Substitutions in a minibinder against a winged helix regulator

The target was a two-component transcriptional regulator of the winged helix family from Bacillaceae, possibly a single domain of it.

Target sequence: MFGADDYLTKPFEAEELVARVHALLRRAYRGEAQLNKGILTFRKLKIDPAGRKVIVAGQPVHFTPKEFSLLLLLASHPERVFTREHLLYHIWGEDYIGDERTVDTHIKSIRAKFRQAGLSYNPIQTVWGVGYKFKEWE

Starting minibinder, 82 residues long: PRMEEVGDSLVLTFTADEADDEREMRAAIHEAARYARRNGFKRVIILRGGYPPEDPDNAERHIRRILRSYGFSDDNIEIIRR

Here is the predicted structure of the unmutated complex.
């Protein structure tokens, strides 16, 4: 289903594509060129949004619901910097009254799980003074 | 993080996990800088683990700004990755 990912880097002005659209929209028809059922694949890291599963360095790894949602949001927009406030809003909701340190705690837990499973690099980067981004490594 | 005195230098070492935690790193660097000024150290050396970023490290710029605010010149600040 499309909607959730439609605000990626292209401030959403694009239709050209029908290309893309042509792209297929319809593409509509093949569910999407590259559809491996929406699974996000990076170096030694796979994230399955539908199954809410994460494989790290060949190992299935359990993430709590908030950890998974945070990871998925970042990994769905590689190289995009999210402020701590935006992450808090998107994952915990607009009415959450807690401290933005909640985001930092969850990022720390995600990073620890990556290392414990044997991932040799850190895909979540801290941008000092701003927030976090997901970094693709090839 | 580990703090060691080596000659006229104060060496502050962060593991990869510690280097990923901006809040804790900032706090530790402030404490080390205050300690270095109080005890007459001339240099501050930061050893940080982890993969380096692809672009100029914005963390390094912030770390230098912190240390400069305590009076350390850039020639007396060394930041090393391993």
């Amino acid at each position: 289903m499309f909607g959730a990912d439609d605000y990626l880097t292209k401030p959403f002005e694009a239709e050209e594509l029908v290309a893309r659209v042509h792209a297929l929209l319809r593409r509509a028809y093949r569910g999407e060129a590259q559809l491996n059922k929406g699974i996000l694949t990076f170096r030694k890291l796979k994230i399955d949004p539908a199954g809410r599963k994460v494989i790290v360095a060949g190992q299935p790894v359990h993430f709590t619901p908030k950890e998974f949602s945070l990871l998925l949001l970042l990994a769905s927009h590689p190289e995009r910097v999210f402020t701590r406030e935006h992450l808090l809003y998107h994952i915990w909701g607009e009415d959450y009254i807690g401290d933005e340190r909640t985001v930092d705690t969850h990022i720390k837990s995600i990073r620890a799980k990556f290392r414990q499973a044997g991932l040799s690099y850190n895909p979540i980067q801290t941008v000092w003074g701003v927030g976090y981004k997901f970094k693709e490594w090839e | 993080p580990r703090m060691e005195e080596v000659g006229d230098s104060l060496v502050l070492t962060f593991t990869a996990d510690e280097a990923d935690d901006e809040r804790e790193m900032r706090a530790a660097i402030h404490e080390a800088a205050r300690y270095a000024r109080r005890n007459g150290f001339k240099r501050v050396i930061i050893l940080r683990g982890g993969y380096p970023p692809e672009d100029p490290d914005n963390a390094e710029r912030h770390i230098r700004r912190i240390l400069r605010s305590y009076g350390f010149s850039d020639d007396n600040i060394e930041i090393i990755r391993r």

The site on the target combined basic side chains (Arg84, Arg101, Lys108, Arg111 and Arg115) with a short strand containing Thr126 and a loop carrying Trp128. The binder met the basic residues with an acidic stretch where its first two helices joined, and set its second and third helices against Trp128. Every residue we name from 84 upward belongs to the target, and all lower numbers belong to the binder.

All structures and binding effects here were computed, not measured. Each variant was made from, and compared with, the best design so far, which we call the reference.

1. We begin with V6R, P53A and E54V. The binder's Val6, in the first strand, and Glu54, in a loop, had no steady target contact, while Pro53 grazed Gln125. Predicted binding went down, and the starting design remained the reference. The variant could not be placed reliably on the target, so there were no contacts to explain the loss.

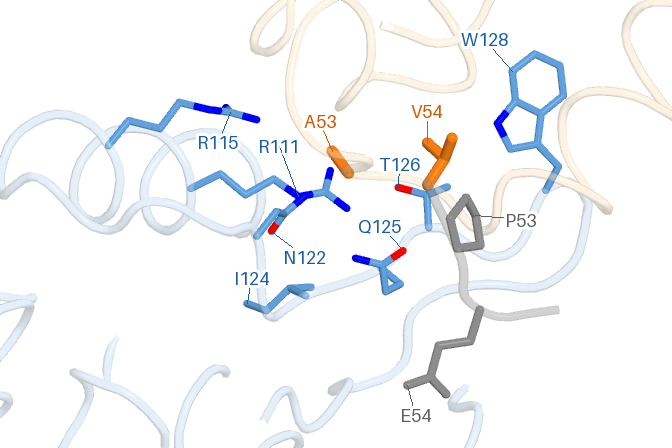
P53A and E54V laid onto the earlier pose near target Asn122, Gln125 and Thr126, with old side chains gray, new ones orange and target residues blue. The close-ups each come from a single predicted structure, whose polar contacts are dashed; the discussion ignores those that don't recur across predictions.

2. Next came E22P and E24T in the second helix, with H62W in the third. Glu22 had formed a salt bridge with target Arg84, touched Trp128 and hydrogen-bonded to the Gly129 backbone. Glu24 had paired with Lys108, and His62 had rested on Trp128. Relative to the reference, this variant was predicted to bind worse. Its placement was uncertain, but removing two salt bridges and putting proline in a helix were both plausible costs.

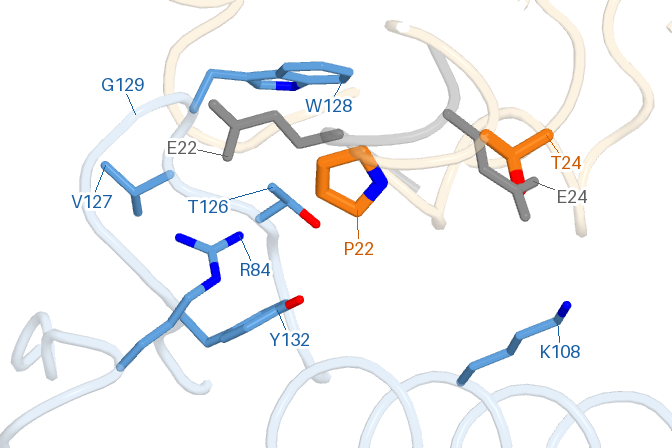
E22P and E24T with target Arg84, Lys108, Trp128 and Gly129.

3. This variant combined E22T, R23K and N58K. Beside Glu22 and its bridge to Arg84, the binder's Arg23 had lain against the like-charged Arg101. Asn58, in the third helix, had touched Val127 and Trp128 and hydrogen-bonded to the latter's backbone. The computed effect on binding was negative. No dependable pose emerged, though threonine presumably could not replace the glutamate's charge, and lysine kept position 23 positive.

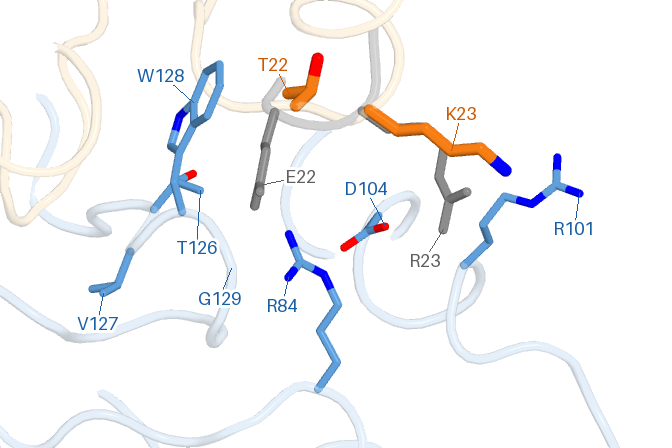
E22T and R23K laid onto the earlier pose, near target Arg84, Arg101 and Trp128.

4. The substitutions here were D17E, D20E, R23Y and E54Q. In the first helix, Asp17 had paired with Arg115, and Asp20 had hydrogen-bonded to Arg111, Asn122 and Thr126. Arg23 had faced Arg101, and Glu54 had lacked a steady partner. The binder showed a predicted gain in affinity and became the reference. Both longer glutamates formed salt bridges with Arg115, Tyr23 lay against Arg101, Gln54 reached Trp137, and the unchanged Asp55 paired with Lys135. Longer reach and relief of charge repulsion may both have helped.

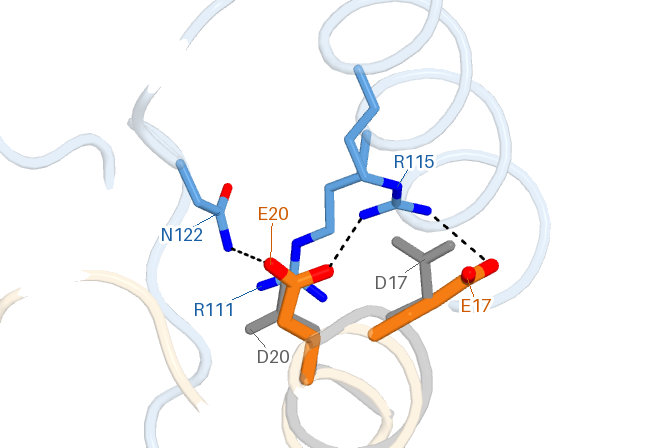
D20E and D17E with target Arg111, Arg115 and Asn122.

5. Then came E17A, D21N and Y51F. Glu17 had paired with Arg115, while in the binder's loops Asp21 had paired with Lys108 and Tyr51 had leaned on Tyr121. Modelled binding went down sharply, and the variant was dropped. It had no trustworthy pose. Neutralizing two acids that faced basic residues was a likely cause, although the missing tyrosine hydroxyl could also have mattered.

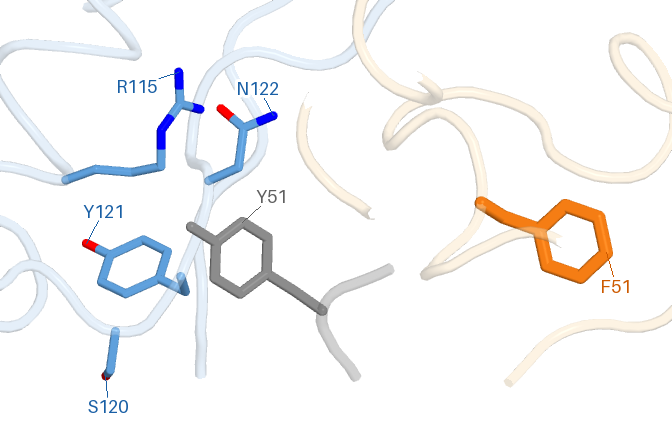
Y51F laid onto the earlier pose, near target Arg115, Ser120 and Tyr121.

6. The next variant carried P53A, Q54V and A59Q. In the loop, Pro53 had brushed Trp137 and Gln54 had rested against it, while Ala59 in the third helix had touched Trp128. This variant was expected to bind better than the reference, and replaced it. The pose shifted: Ala53 met Asn122 and made a backbone-to-backbone hydrogen bond with Thr126, Val54 skimmed the target strand, Gln59 lay on Trp128, and Asp55 left Lys135. Replacing proline frees a backbone NH, which may have favored strand pairing. Yet Ala53 and Val54 had also appeared in variant 1, so that pair alone did not guarantee a gain.

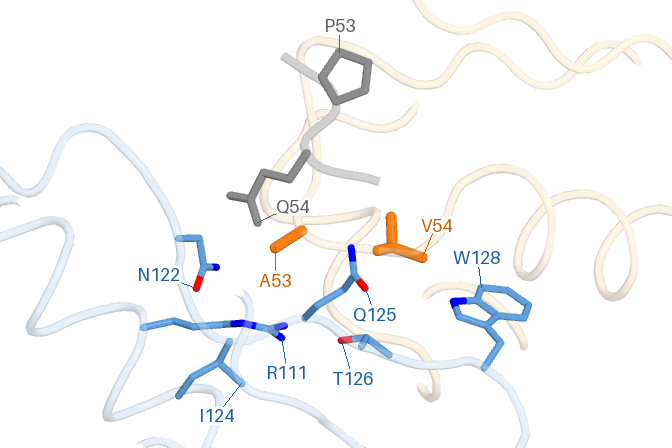
P53A and Q54V, with the old binder laid onto the new pose, near target Asn122, Gln125 and Thr126.

7. We turn to N39H, N58S and H62G. Asn39, in the second helix, had made no steady contact, whereas Asn58 and His62 had each touched Trp128 and hydrogen-bonded to its backbone. The predicted effect on binding was positive, and all three were carried forward. Ser58 kept the asparagine's contacts, Gly62 only grazed Trp128, and His39 stayed out of the interface. Val54 now settled against Thr126 and Asp55 against Val127, suggesting that smaller side chains on the third helix let the loop sit closer.

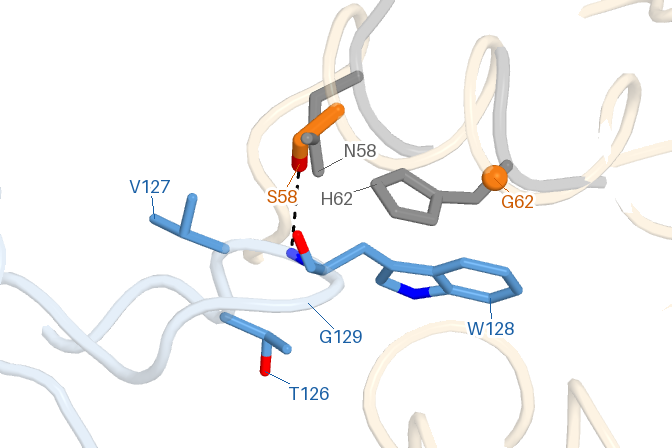
N58S and H62G with target Val127, Trp128 and Gly129.

8. A19V, E22Q and A53D followed. Ala19, in the first helix, had lightly touched Trp128, Glu22 had paired with Arg84, and Ala53 had contacted Arg111, Asn122 and Thr126. The binder showed a large predicted loss in affinity relative to the reference. No reliable pose was found. Glutamine preserves glutamate's shape without its charge, so losing the Arg84 bridge was one possible cause, though the other substitutions could not be excluded.

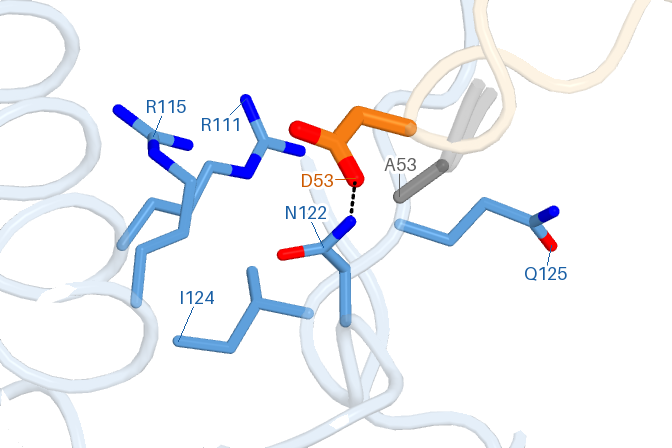
A53D with target Arg111, Asn122 and Gln125.

9. L47E changed a residue in the binder's third strand that had no steady contact with the target. Computed binding stayed about where it was, and the reference kept its leucine. Glu47 found no partner either, which suggested that extra negative charge did little away from the interface.

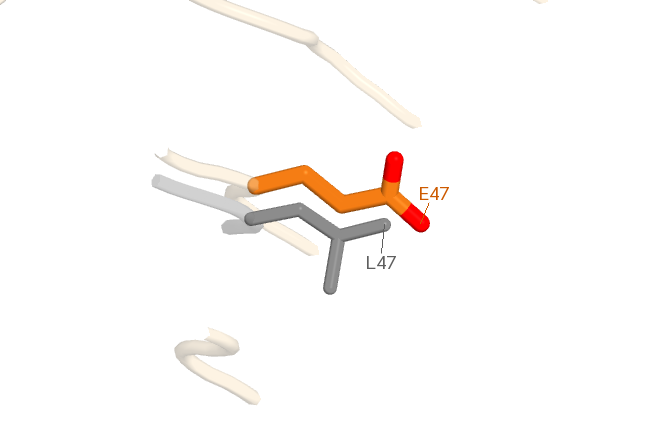
L47E, with no target residue close enough to be drawn.

10. A53N changed the loop alanine that had touched Asn122 and used its backbone to bond with Arg111 and Thr126. Relative to the reference, this variant was predicted to bind better, and it took over that role. Asn53 gave up the Arg111 bond but kept the one to Thr126. It lay against Asn122, Ile124 and Gln125, and hydrogen-bonded to Gln125 and the backbones of Asn122 and Lys135. An amide both donates and accepts hydrogen bonds, which probably suited this polar surface as a methyl group could not.

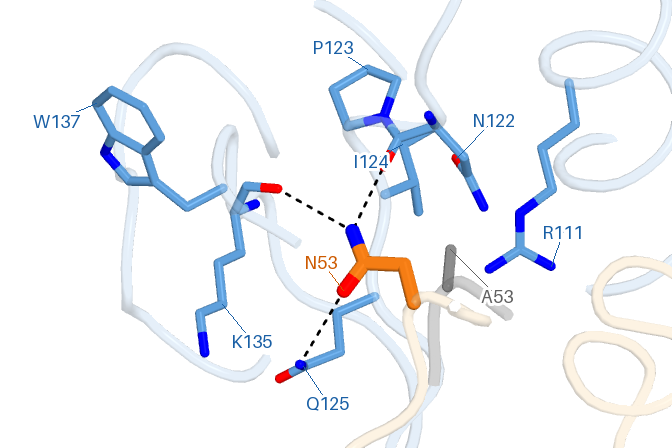
A53N with target Asn122, Ile124, Gln125 and Lys135.

11. This variant brought together E17S, D21Q, V54A and D55E. Glu17 and Asp21 had paired with Arg115 and Lys108, Val54 had rested on Thr126, and Asp55 had touched Val127 and bonded to the Thr126 backbone. Predicted binding fell steeply. Ser17 had no steady contact, Gln21 touched Lys108 without a salt bridge, Ala54 made only glancing contacts, and Glu55 kept the backbone bond but left Val127. Glu20 paired with Arg115 and lost its bonds to Asn122 and Thr126. Poorer charge pairing and looser loop packing may have shared the blame.

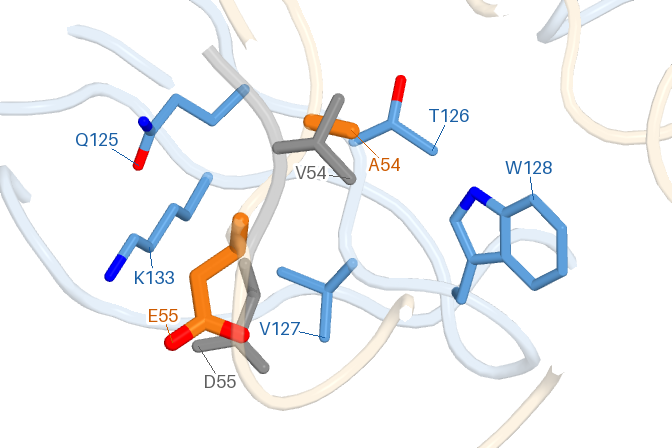
D55E and V54A with target Gln125, Thr126 and Val127.

12. Q59A restored the starting alanine where glutamine had lain against Trp128. The binder showed a large loss in computed affinity, so Gln59 stayed. Alanine still touched Trp128, but Glu20 and Asn53 lost hydrogen bonds to Asn122, and Asn53 also lost its bond to Gln125, as both gained contacts with target arginines. The glutamine may therefore have held the binder in a position that supported bonds elsewhere.

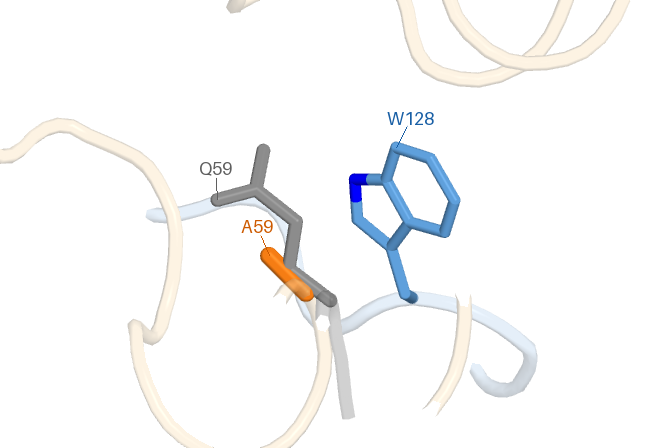
Q59A with target Trp128.

13. Next were E17L, A19M, R26K and N53D. Glu17 had paired with Arg115, Ala19 had grazed Trp128, Arg26 had met Trp128 from the second helix, and Asn53 had bonded around the target strand. Modelled binding went down a long way. Leu17 and Met19 had no steady contacts, while Lys26 stayed on Trp128. Asp53 gained a salt bridge with Arg111 but lost the bonds to Gln125 and Lys135, and Glu20 again turned to Arg115. The new bridges apparently could not make up for what was lost, including asparagine's side-chain donor.

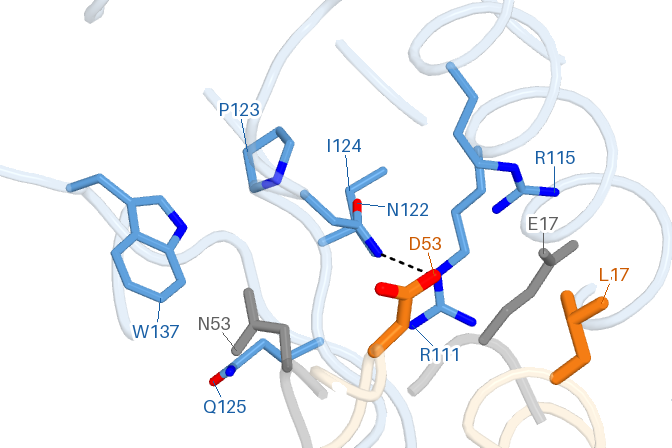
N53D and E17L with target Arg111, Arg115, Asn122 and Gln125.

14. A19D, E22M and R26Q changed three binder residues around Trp128. Ala19 had just reached it, Arg26 had rested on it, and Glu22 had touched it while engaging Arg84 and Gly129. Relative to the reference, the variant was expected to bind far worse. Its pose was unresolved. Every variant that removed Glu22 had fared poorly, consistent with a need for that acid, although none changed it alone.

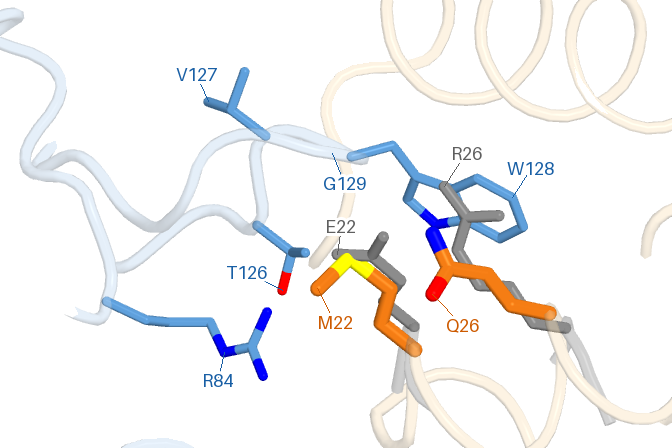
E22M and R26Q with target Arg84, Trp128 and Gly129.

15. Y23R, N53A and S58N brought back three earlier residues. Tyr23 had lain on Arg101, Asn53 had bonded to Asn122, Gln125, Thr126 and Lys135, and Ser58 had contacted Val127 and Trp128. The predicted effect on binding was strongly negative. Arg23 again put like charges together, and Ala53 lacked the amide's bonds. Asn58 kept the serine's contacts, but Asp55 came off Val127. Variant 10 pointed to position 53 for part of the loss, and repulsion may have added to it.

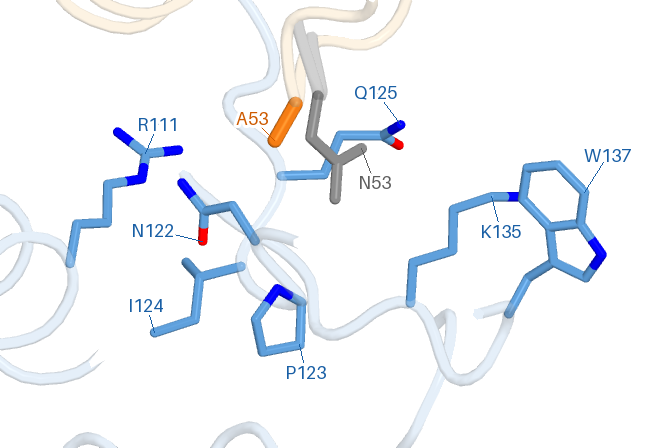
N53A with target Asn122, Ile124, Gln125 and Lys135.

16. Q59L put a hydrophobic side chain in place of the glutamine on Trp128. The binder showed a large predicted loss in affinity relative to the reference. Leucine still lay against the ring, and new links formed from Pro52 to Gln125 and from Asp55 to Lys133. However, Glu17 lost its bridge to Arg115, and Glu20 its bonds to Asn122 and Thr126. As with alanine, touching Trp128 seemed insufficient, and glutamine's shape or polarity may have set the wider fit.

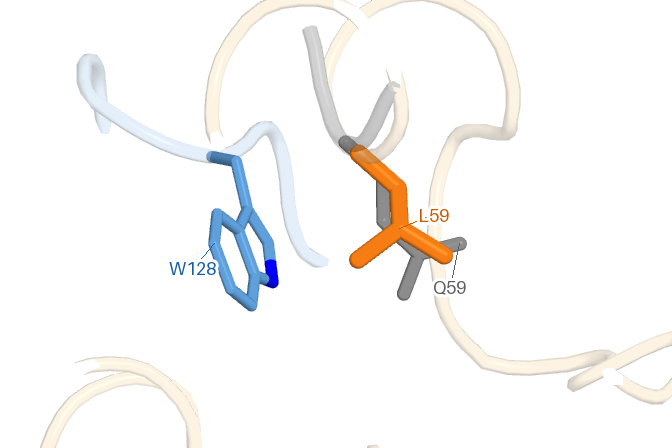
Q59L with target Trp128.

17. D21Q, Y23Q and R26I replaced the binder's salt bridge partner for Lys108 and the residues resting on Arg101 and Trp128, respectively. Computed binding went down sharply, and the reference stood. The variant could not be positioned with confidence. Losing the acid was a plausible contributor, as in variants 5 and 11, and the other two substitutions may have weakened packing.

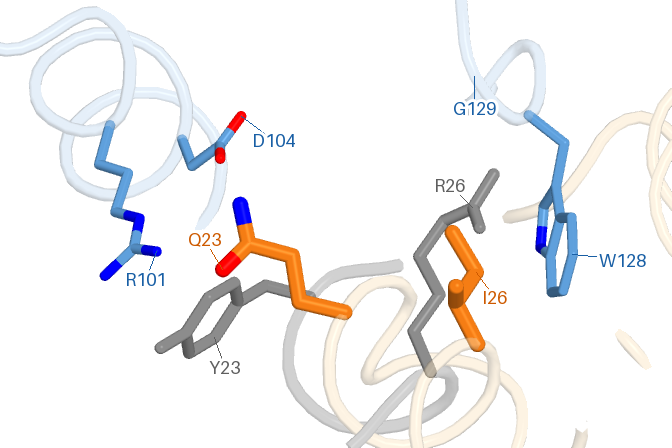
R26I and Y23Q with target Arg101, Asp104 and Trp128.

The best design overall was variant 10, which had a confidently modelled interface and was predicted to bind far better than the start. It carried D17E, D20E, R23Y, N39H, P53N, E54V, N58S, A59Q and H62G.

Final sequence: PRMEEVGDSLVLTFTAEEAEDEYEMRAAIHEAARYARRHGFKRVIILRGGYPNVDPDSQERGIRRILRSYGFSDDNIEIIRR

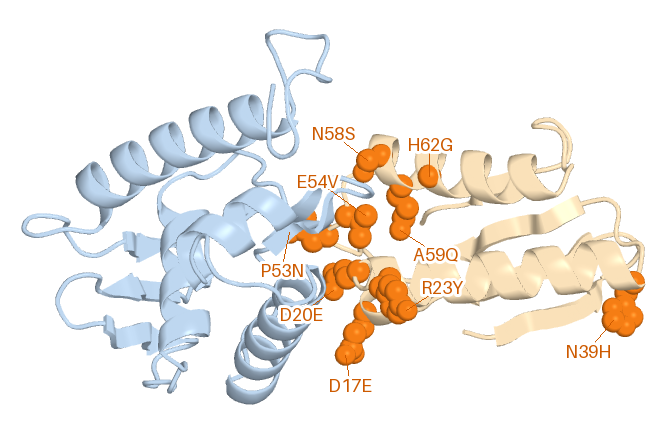
The whole final complex, with the target pale blue, the binder pale orange and side chains that differ from the start as orange spheres.

So what did this target want from a binder? The clearest evidence came from single substitutions, where the predictions favored two amides. Asn53 outdid alanine and hydrogen-bonded around the target strand, while Gln59 outdid both alanine and leucine against Trp128.

The remaining preferences rested on combined substitutions and were less certain. The predictions favored acids directly opposite the target's basic residues: Glu17 at Arg115, Asp21 at Lys108 and Glu22 at Arg84, with Glu20 bonding to Arg111, Asn122 and Thr126. They favored a neutral Tyr23 against Arg101, a loop that paired its backbone with Thr126 and laid Val54 and Asp55 along the strand, and small residues at 58 and 62. Met25, Arg26 and Ile63 completed the binder's packing around Trp128. The predictions argued against neutralizing the interface acids, placing a positive charge opposite Arg101, or giving up either amide, even when the replacement still touched the target.